The starting design was a nanobody modelled against a bacterial DUF433 domain-containing protein, with its three binding loops (CDRs) and part of its framework lying along a mostly helical surface.

Target sequence: MTKEYIEKRDGAYFIKGSRVSLDSIVYSFLEGVSPESIVQSFPVLTLEEVYGAITYYLANQTEIDDYLREGELLYEKLREASLKDNQSILEKVRKARQVTR

Starting nanobody: EVQLVESGGGLVQAGGSLRLFCAASGFTVSSATMAWLRQAPGKRREWVALITTGGTTQYADSVKDRFTISRDNAKNTVSLQMNSLKPEDTAIYFCARHLEGFRFLWGQGTQVTVSS

Structure prediction before any mutation:
């Protein structure tokens, strides 16, 4: 029987039996971090589980890349909106300072 | 446990209106950026709308001026008012909460079907 390392829950991918997202492992791997170093950042995981997650990614790259892109694109929309929040706050501060002597 | 549960989906005629709700538990909806996305049959999930902690909203061009995202802090819900619905709005609609970086939490989805 093949061992399963990854499960999909609530529209996201997780290392089976944990709350560790596949995203975290894949981004570290793509940055060039070794599986041995990755596991030190996720003490709930074994080295086997880290390698299993990387293998799952490599076997399903199109699917997982598309999934990761969804989060990246949504984050960019969030960043754009947050910049507008900051601009509004700065204008209110400028108005308040103009009233003070 | 943090959860998002969508509701309010259904069948509606073109030109009609529908209001979706996203009930949050385990966190306060005002403490995180909340979003709606949708997935039509055979298509990629696409962004629809978001609302920031500061109350700033953004919409996809395809729904701008027809859809309104809002939140109700007393009921701890986020809603999507959908007006002037078109058959191309037919999709499963998902509520999402920003966690950190590129990571989001998703609900189970609610089906919206717009008949011509």
């Amino acid at each position: 029987m093949t061992k399963e390392y990854i499960e999909k829950r609530d529209g996201a991918y997780f290392i089976k039996g944990s709350r560790v997202s596949l995203d975290s492992i894949v981004y570290s791997f793509l940055e060039g971090v070794s599986p041995e170093s990755i596991v030190q950042s996720f003490p709930v995981l074994t080295l086997e589980e880290v390698y299993g997650a990387i293998t799952y990614y490599l076997a399903n790259q199109t699917e997982i890349d598309d999934y990761l892109r969804e989060g990246e694109l949504l984050y960019e929309k969030l960043r754009e909106a947050s910049l507008k929040d900051n601009q509004s706050i700065l204008e209110k501060v400028r108005k308040a300072r103009q009233v003070t002597r | 446990e943090v959860q998002l549960v969508e509701s309010g989906g259904g069948l509606v005629q073109a030109g009609g209106s529908l209001r979706l709700f996203c009930a949050a538990s385990g966190f306060t909806v005002s403490s995180a950026t909340m979003a709606w996305l949708r997935q039509a049959p055979g298509k990629r999930r696409e962004w629809v709308a978001l609302i920031t902690t500061g109350g700033t909203t953004q919409y996809a061009d395809s729904v701008k001026d027809r859809f309104t995202i809002s939140r109700d802090n007393a009921k701890n819900t986020v809603s999507l008012q959908m007006n002037s619905l078109k058959p191309e709005d037919t999709a499963i609609y998902f509520c999402a909460r920003h966690l950190e970086g590129f990571r989001f939490l998703w609900g189970q989805g609610t089906q919206v079907t717009v008949s011509s």

Residues are numbered sequentially along each chain, not by an antibody scheme. The nanobody's Ala35, Leu37, Trp47 and Phe104 gathered around the target's Leu74, while its Thr33 and His98 met target Leu78. To one side, Thr52 and Thr56 of CDR2 hydrogen-bonded to target Asp85. To the other, CDR3 reached target Asp23 and Tyr27, and framework Arg44 formed a salt bridge with target Asp66.

Each variant made one or more swaps in the parent, meaning the best nanobody up to that point. All structures, and all verdicts on whether binding rose, fell or held steady, came from calculation rather than measurement.

The first variant carried p.Leu50Tyr, at a CDR2 leucine that rested against target Lys77. Predicted affinity was lower. The model could not place this nanobody reliably, so there were no new contacts to inspect, though a rigid tyrosine ring may have fitted poorly in the leucine's space.

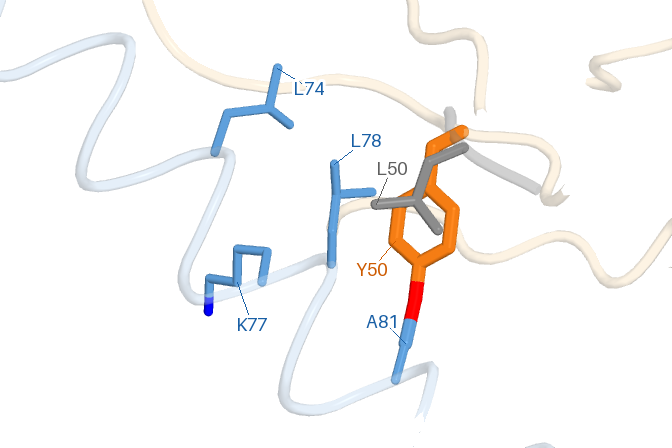
The p.Leu50Tyr swap near target Lys77 and Leu78, with the old side chain gray, the new one orange and target residues blue. Only one of the repeated predictions is pictured each time, with dashes for its possible hydrogen bonds; a bond that most other predictions lack is treated as absent in the text.

Next came p.Glu100Asp and p.Phe104Trp, both in CDR3. Glu100 had no regular partner, while Phe104 lay against target Gly71, Leu74 and Tyr75. The calculation favored the pair, and it became the parent. Trp104 hydrogen-bonded to the Gly71 backbone, which phenylalanine's ring cannot do, and traded Tyr75 for target Leu78. Framework Trp106 gained target Glu70 and Leu74. Asp100 still made no lasting contact, but neither swap could be credited separately.

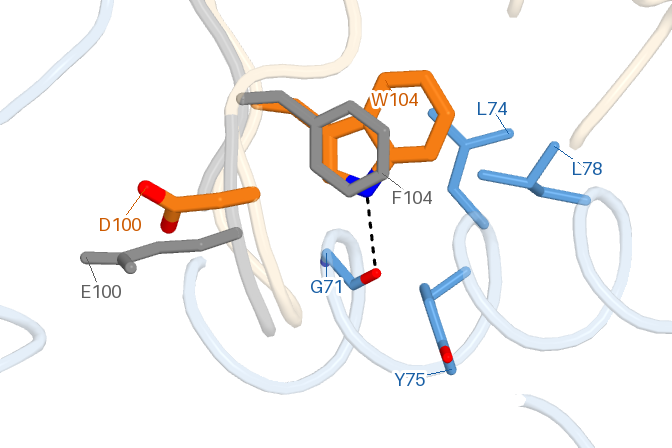
The p.Phe104Trp and p.Glu100Asp swaps, with target Gly71, Leu74, Tyr75 and Leu78.

Another variant combined p.Thr52Arg with p.Phe102Leu. The threonine touched target Ala81, and the phenylalanine sat among target Tyr27, Glu72 and Tyr75. These swaps were expected to reduce affinity sharply, and no dependable binding mode emerged. Losing an aromatic ring between two tyrosines could explain that, as could crowding by the long arginine.

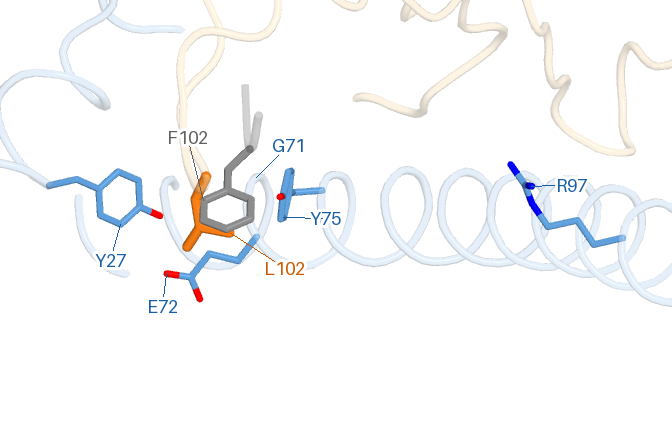
A view of p.Phe102Leu beside target Tyr27, Glu72 and Tyr75.

The trio p.Thr52Leu, p.His98Leu and p.Gly101Met replaced residues that, respectively, met target Ala81, leaned on Leu78 and grazed Tyr75. It was strongly disfavored by the calculation, and its position on the target was uncertain. All three swaps added hydrophobic character, which probably could not make up for a poor fit.

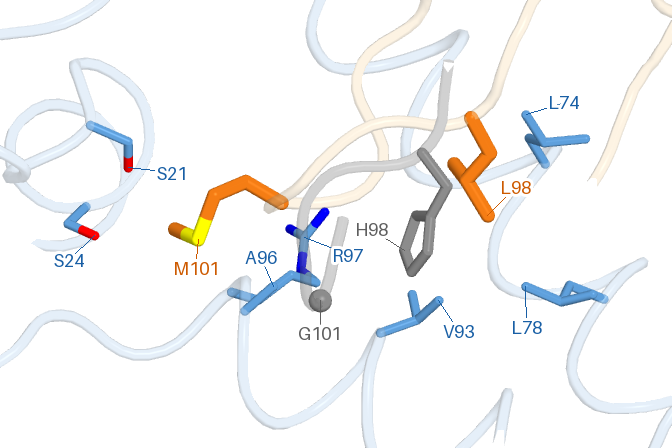
The p.Gly101Met and p.His98Leu swaps, with target residues including Ser21, Leu74 and Leu78.

Three aromatic side chains arrived with p.Gln58Tyr, p.His98Phe and p.Trp104Phe. In the parent, Gln58 touched target Ala81, His98 touched target Leu78, and Trp104 covered target Gly71, Leu74 and Leu78. Predicted affinity was far lower, with no trustworthy structure. Since the starting design had accommodated Phe104, suspicion fell more on the other two swaps.

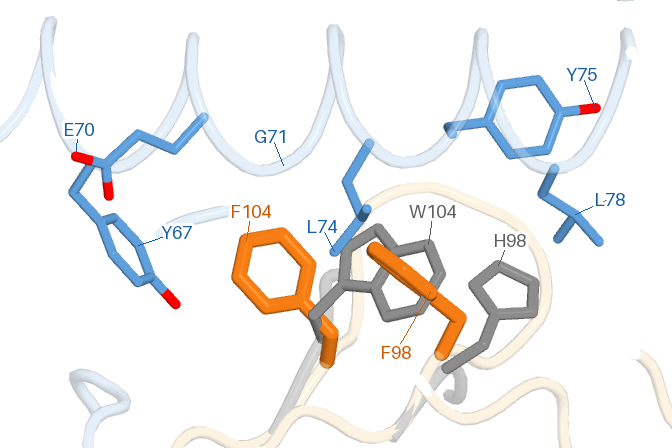
The p.Trp104Phe and p.His98Phe swaps overlaid on the parent's pose, near target Gly71, Leu74, Tyr75 and Leu78.

The p.Trp104Phe swap was also paired with p.Arg103Phe, exchanging both the tryptophan on target Gly71 and an arginine lying against target Ser21 and Asp23. The pair was expected to hurt badly. The complex was left unresolved, but phenylalanine offers no hydrogen bond or charge to a serine and an aspartate, a plausible source of trouble.

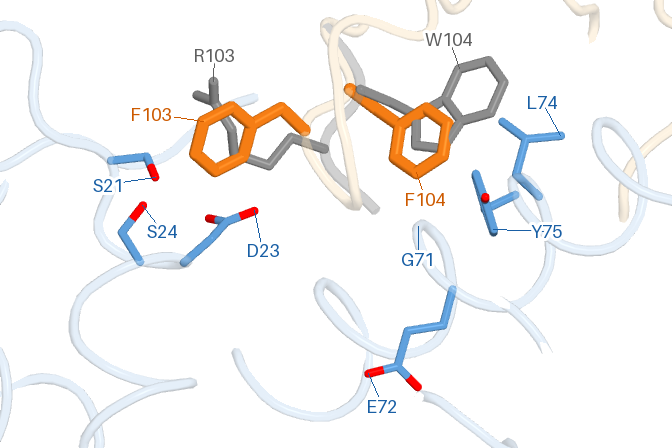
The p.Trp104Phe and p.Arg103Phe swaps laid onto the parent's pose, with target Ser21, Asp23, Gly71 and Leu74.

Then p.Gln58Leu, at the glutamine beside target Ala81, accompanied p.Trp104Phe, at the ring over target Gly71, Leu74 and Leu78. Predicted affinity was about the same, so the parent stayed. Leu58 reached target Lys77, Glu80 and Ala81. Phe104 lost the backbone hydrogen bond but added target Tyr75, and the binder's Trp106 left target Glu70. That hydrogen bond seemed dispensable, although gains and losses may have cancelled.

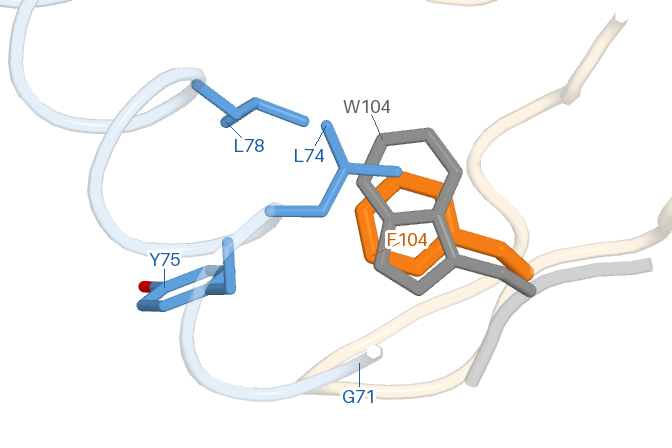
A view of p.Trp104Phe against target Gly71, Leu74, Tyr75 and Leu78.

Within CDR3, p.Phe102His, p.Arg103Tyr and p.Leu105Tyr came together. They altered the ring between target Tyr27 and Tyr75, the arginine at target Ser21 and Asp23, and a leucine touching target Asp10. The calculation heavily disfavored them and found no convincing placement. A more polar ring at 102 or bulky tyrosines nearby might have disturbed the loop's fit.

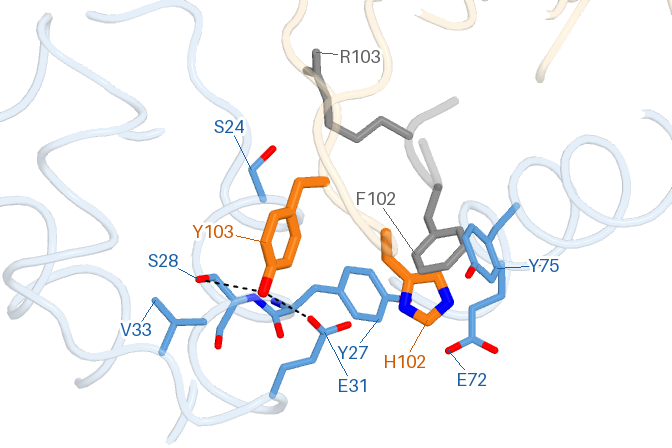
The p.Phe102His and p.Arg103Tyr swaps near target Ser24, Tyr27, Glu72 and Tyr75.

Charges were introduced by p.His98Asp, p.Phe102Arg and p.Trp104Lys, in place of rings that together covered target residues including Tyr27, Leu74, Tyr75 and Leu78. A large drop in affinity was predicted, and the nanobody had no clear seat. Burying charged groups against a largely hydrophobic surface strips away their water with little in return, which likely contributed.

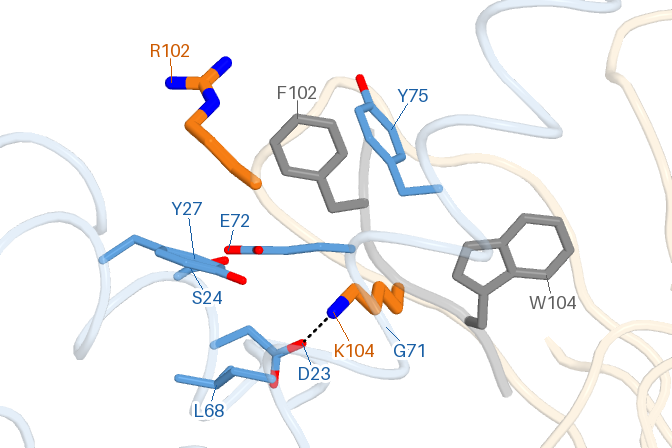
The p.Trp104Lys and p.Phe102Arg swaps, with target Tyr27, Gly71, Glu72 and Tyr75.

The pairing of p.Gln58Gly and p.Arg103His changed the glutamine at target Ala81 and the arginine at target Ser21 and Asp23. It was expected neither to help nor to hurt appreciably, and was not kept. His103 touched target Phe14 and Ser21, while Gly58 had no stable contact. Binder Arg44 was no longer near the similarly charged target Arg69, but contacts with target Asp10 and Glu70 were lost, perhaps evening things out.

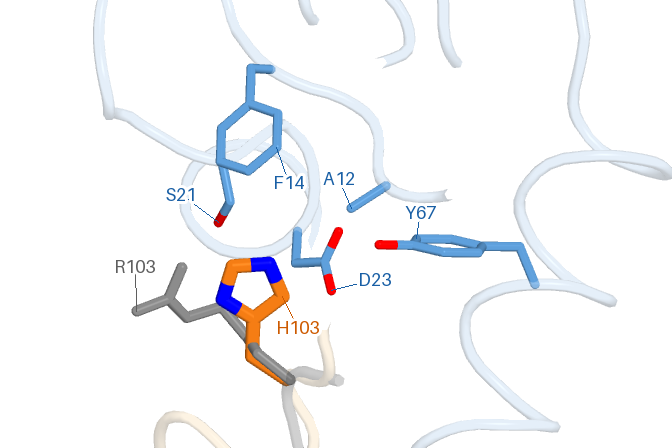
A view of p.Arg103His among target Phe14, Ser21 and Asp23.

With p.Thr33Ser and p.Gln58Ala, the side chains facing target Leu78 and Ala81 both shrank. The modelled interface improved, making this the new parent. Ser33 kept hold of Leu78, and Ala58 only brushed Ala81. The binder's His98 regained target Tyr75, while its Trp106 lost target Glu70. Smaller side chains may have let the nanobody settle a little differently on the helix, though their separate roles were unclear.

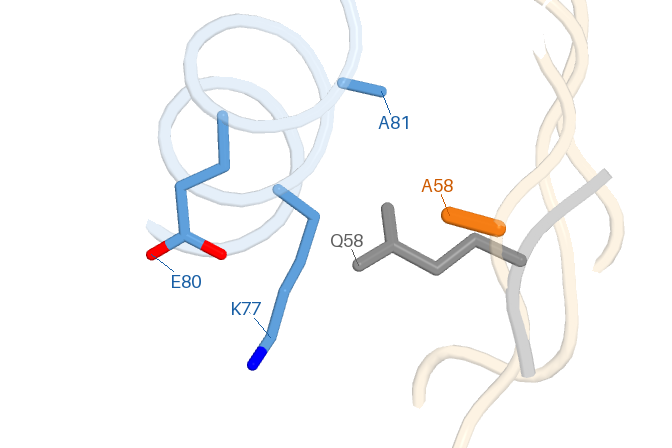
The p.Gln58Ala swap beside target Lys77, Glu80 and Ala81.

On that background came p.Ala32Ser, p.Leu99Val and p.Arg103His. Of the old residues, only the arginine consistently touched the target, at Ser21 and Asp23. The set was expected to enhance affinity, and all three swaps were carried forward. His103 lay against target Phe14 and Ser21 and hydrogen-bonded to Asp23, and binder Leu105 also reached Phe14. A ring that can hydrogen-bond plausibly suited this mixed patch, but Ser32 and Val99, still without regular contacts, could have helped by shaping the loops.

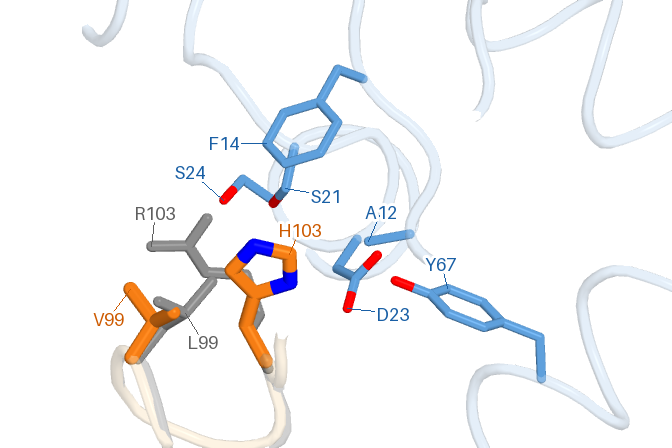
The p.Arg103His and p.Leu99Val swaps, with target Phe14, Ser21 and Asp23.

The following variant made p.Trp104Phe alone, removing the tryptophan that covered target Gly71, Leu74 and Leu78 and hydrogen-bonded to the Gly71 backbone. Predicted affinity was higher, and the parent took back its original phenylalanine. Phe104 touched target Gly71, Leu74 and Tyr75, and binder Glu1 no longer sat near the like charge of target Asp10. In this background, the smaller ring's fit apparently mattered more than the hydrogen bond.

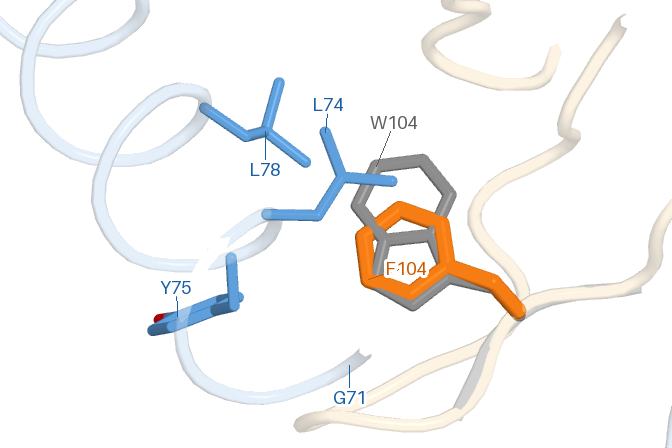
The p.Trp104Phe swap, with target Gly71, Leu74, Tyr75 and Leu78 drawn.

Three CDR3 rings changed in p.His98Trp, p.His103Thr and p.Phe104Tyr. His98 had met target Tyr75 and Leu78; His103, target Phe14, Ser21 and Asp23; and Phe104, target Gly71, Leu74 and Tyr75. The modelled interface deteriorated markedly. Trp98 gained Leu74 as binder Ala35 lost it, Thr103 kept only the hydrogen bond to Asp23, and Tyr104 lost Tyr75. Thinner packing at several sites probably outweighed the tryptophan's longer reach.

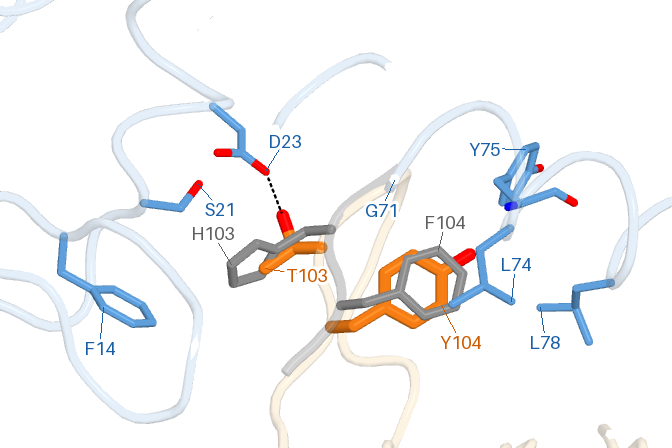
The p.Phe104Tyr and p.His103Thr swaps near target Phe14, Asp23, Leu74 and Tyr75.

A single swap, p.Leu105Trp, enlarged the leucine resting on target Asp10 and Phe14. It was strongly disfavored by the calculation. Trp105 kept Phe14 and exchanged Asp10 for target Arg19, while binder Leu50 and His103 added packing with target Leu78 and Asp23, respectively. These contacts did not explain so large a decline.

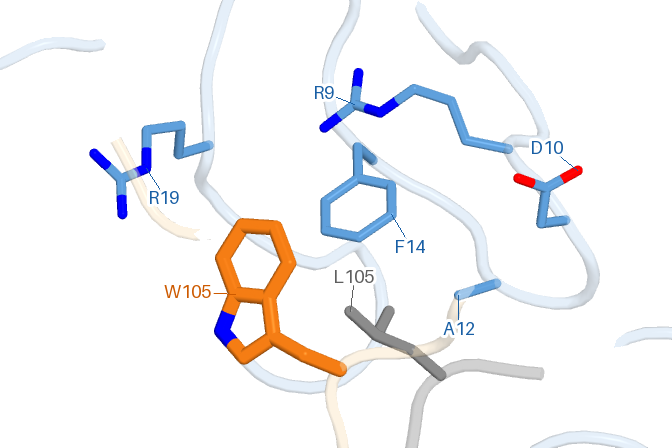
A view of p.Leu105Trp with target Asp10, Phe14 and Arg19.

All three loops were altered by p.Ser33Tyr, p.Thr52Tyr and p.Leu105Ile. The serine had touched target Leu78, the threonine target Ala81 and Asp85, and the leucine target Asp10 and Phe14. Predicted affinity fell steeply, and no reliable complex formed in the model. Two tyrosines in place of small residues may have held the nanobody off the helix.

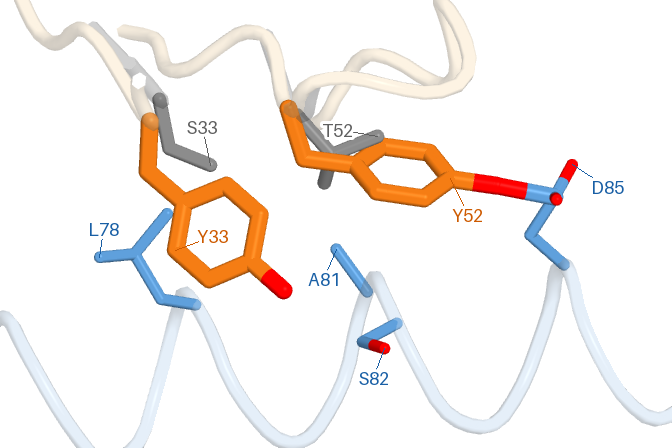
The p.Thr52Tyr and p.Ser33Tyr swaps along target Leu78, Ala81, Ser82 and Asp85.

In p.Gly101Ile with p.Phe104Met, the outgoing residues were a glycine skimming target Tyr75 and the ring on target Gly71, Leu74 and Tyr75. The combination was expected to hurt greatly, and its geometry remained uncertain. Branched isoleucine might have blocked a turn that glycine allowed, and methionine lacked the flat aromatic face.

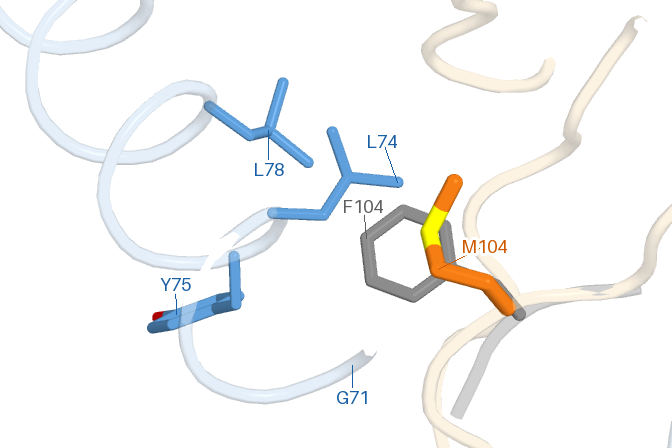
The p.Phe104Met swap superposed on the parent's pose, with target Gly71, Leu74, Tyr75 and Leu78.

Two hydroxyl groups came with p.Ala35Ser and p.Gly101Ser, where alanine had met target Leu74 and glycine had lightly touched target Tyr75. The calculation disfavored this variant by a wide margin and could not settle its placement. A polar group beside Leu74 may have been costly, or the loop may have needed glycine's flexibility.

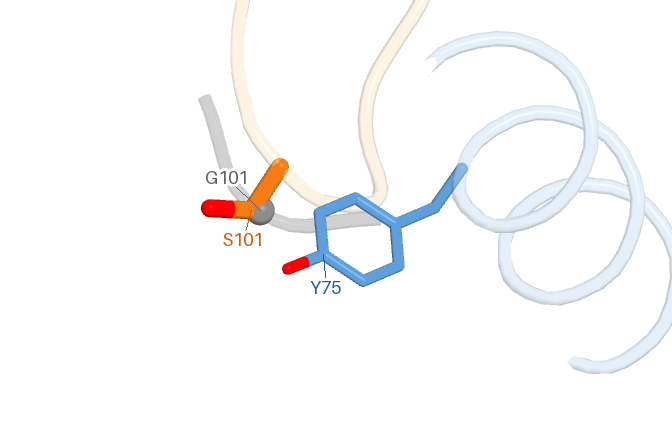
The p.Gly101Ser swap next to target Tyr75.

The swaps p.Ser33Ile and p.Thr56Arg replaced the serine on target Leu78 and a threonine that touched target Ala81 and Lys84 and hydrogen-bonded to Asp85. Predicted affinity was much lower, without a credible binding mode. Arginine could in principle pair with Asp85, but its length and the neighboring positive Lys84 may have worked against it, and isoleucine may have crowded Leu78.

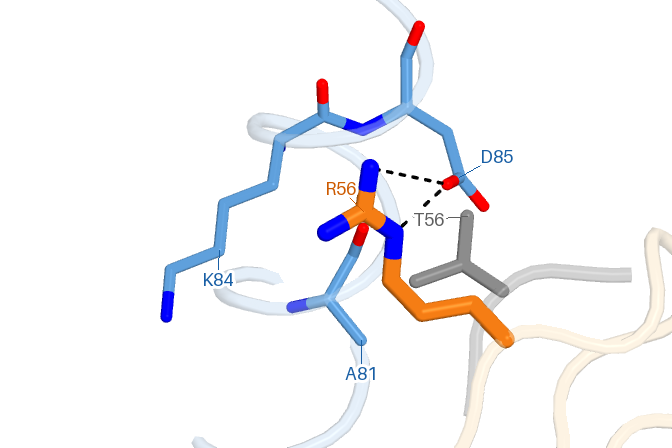
A view of p.Thr56Arg near target Ala81, Lys84 and Asp85.

The best design overall was the parent produced by the lone p.Trp104Phe swap. It differed from the start by p.Ala32Ser, p.Thr33Ser, p.Gln58Ala, p.Leu99Val, p.Glu100Asp and p.Arg103His. The calculation favored it strongly over the starting nanobody and modelled its interface with confidence.

Final nanobody: EVQLVESGGGLVQAGGSLRLFCAASGFTVSSSSMAWLRQAPGKRREWVALITTGGTTAYADSVKDRFTISRDNAKNTVSLQMNSLKPEDTAIYFCARHVDGFHFLWGQGTQVTVSS

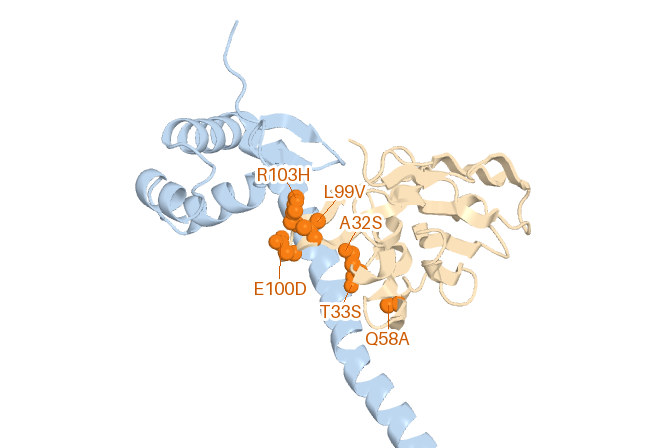
The whole final complex, with the target pale blue, the binder pale orange and side chains that differ from the start shown as orange spheres.

For this target, the predictions favored close, mostly hydrophobic cover over Leu74, Tyr75 and Leu78. On the binder, that meant Ala35, Leu37, Trp47, Phe104 and Trp106 around target Leu74, a small Ser33 and the His98 ring at target Leu78, and aromatic Phe102 between target Tyr27 and Tyr75. Position 104 accommodated tryptophan, but phenylalanine came out ahead in the only direct comparison.

Around that core, the favored design used compact polar residues: Thr52 and Thr56 hydrogen-bonded to target Asp85, and His103 combined a bond to target Asp23 with packing on target Phe14. Leucine was much preferred to tryptophan at binder position 105, while position 58 appeared tolerant of several nonaromatic residues. The framework contributed too, with Arg45 forming a salt bridge to target Glu70, and Gln3 and Trp106 making backbone hydrogen bonds with target Asp10.

The predictions argued against bulky replacements at binder positions 33, 50, 52 and 56, charges on the hydrophobic core, and giving up His98, Gly101 or Phe102. Most of those warnings came from combined swaps, so they apply more firmly to the combinations than to any one residue.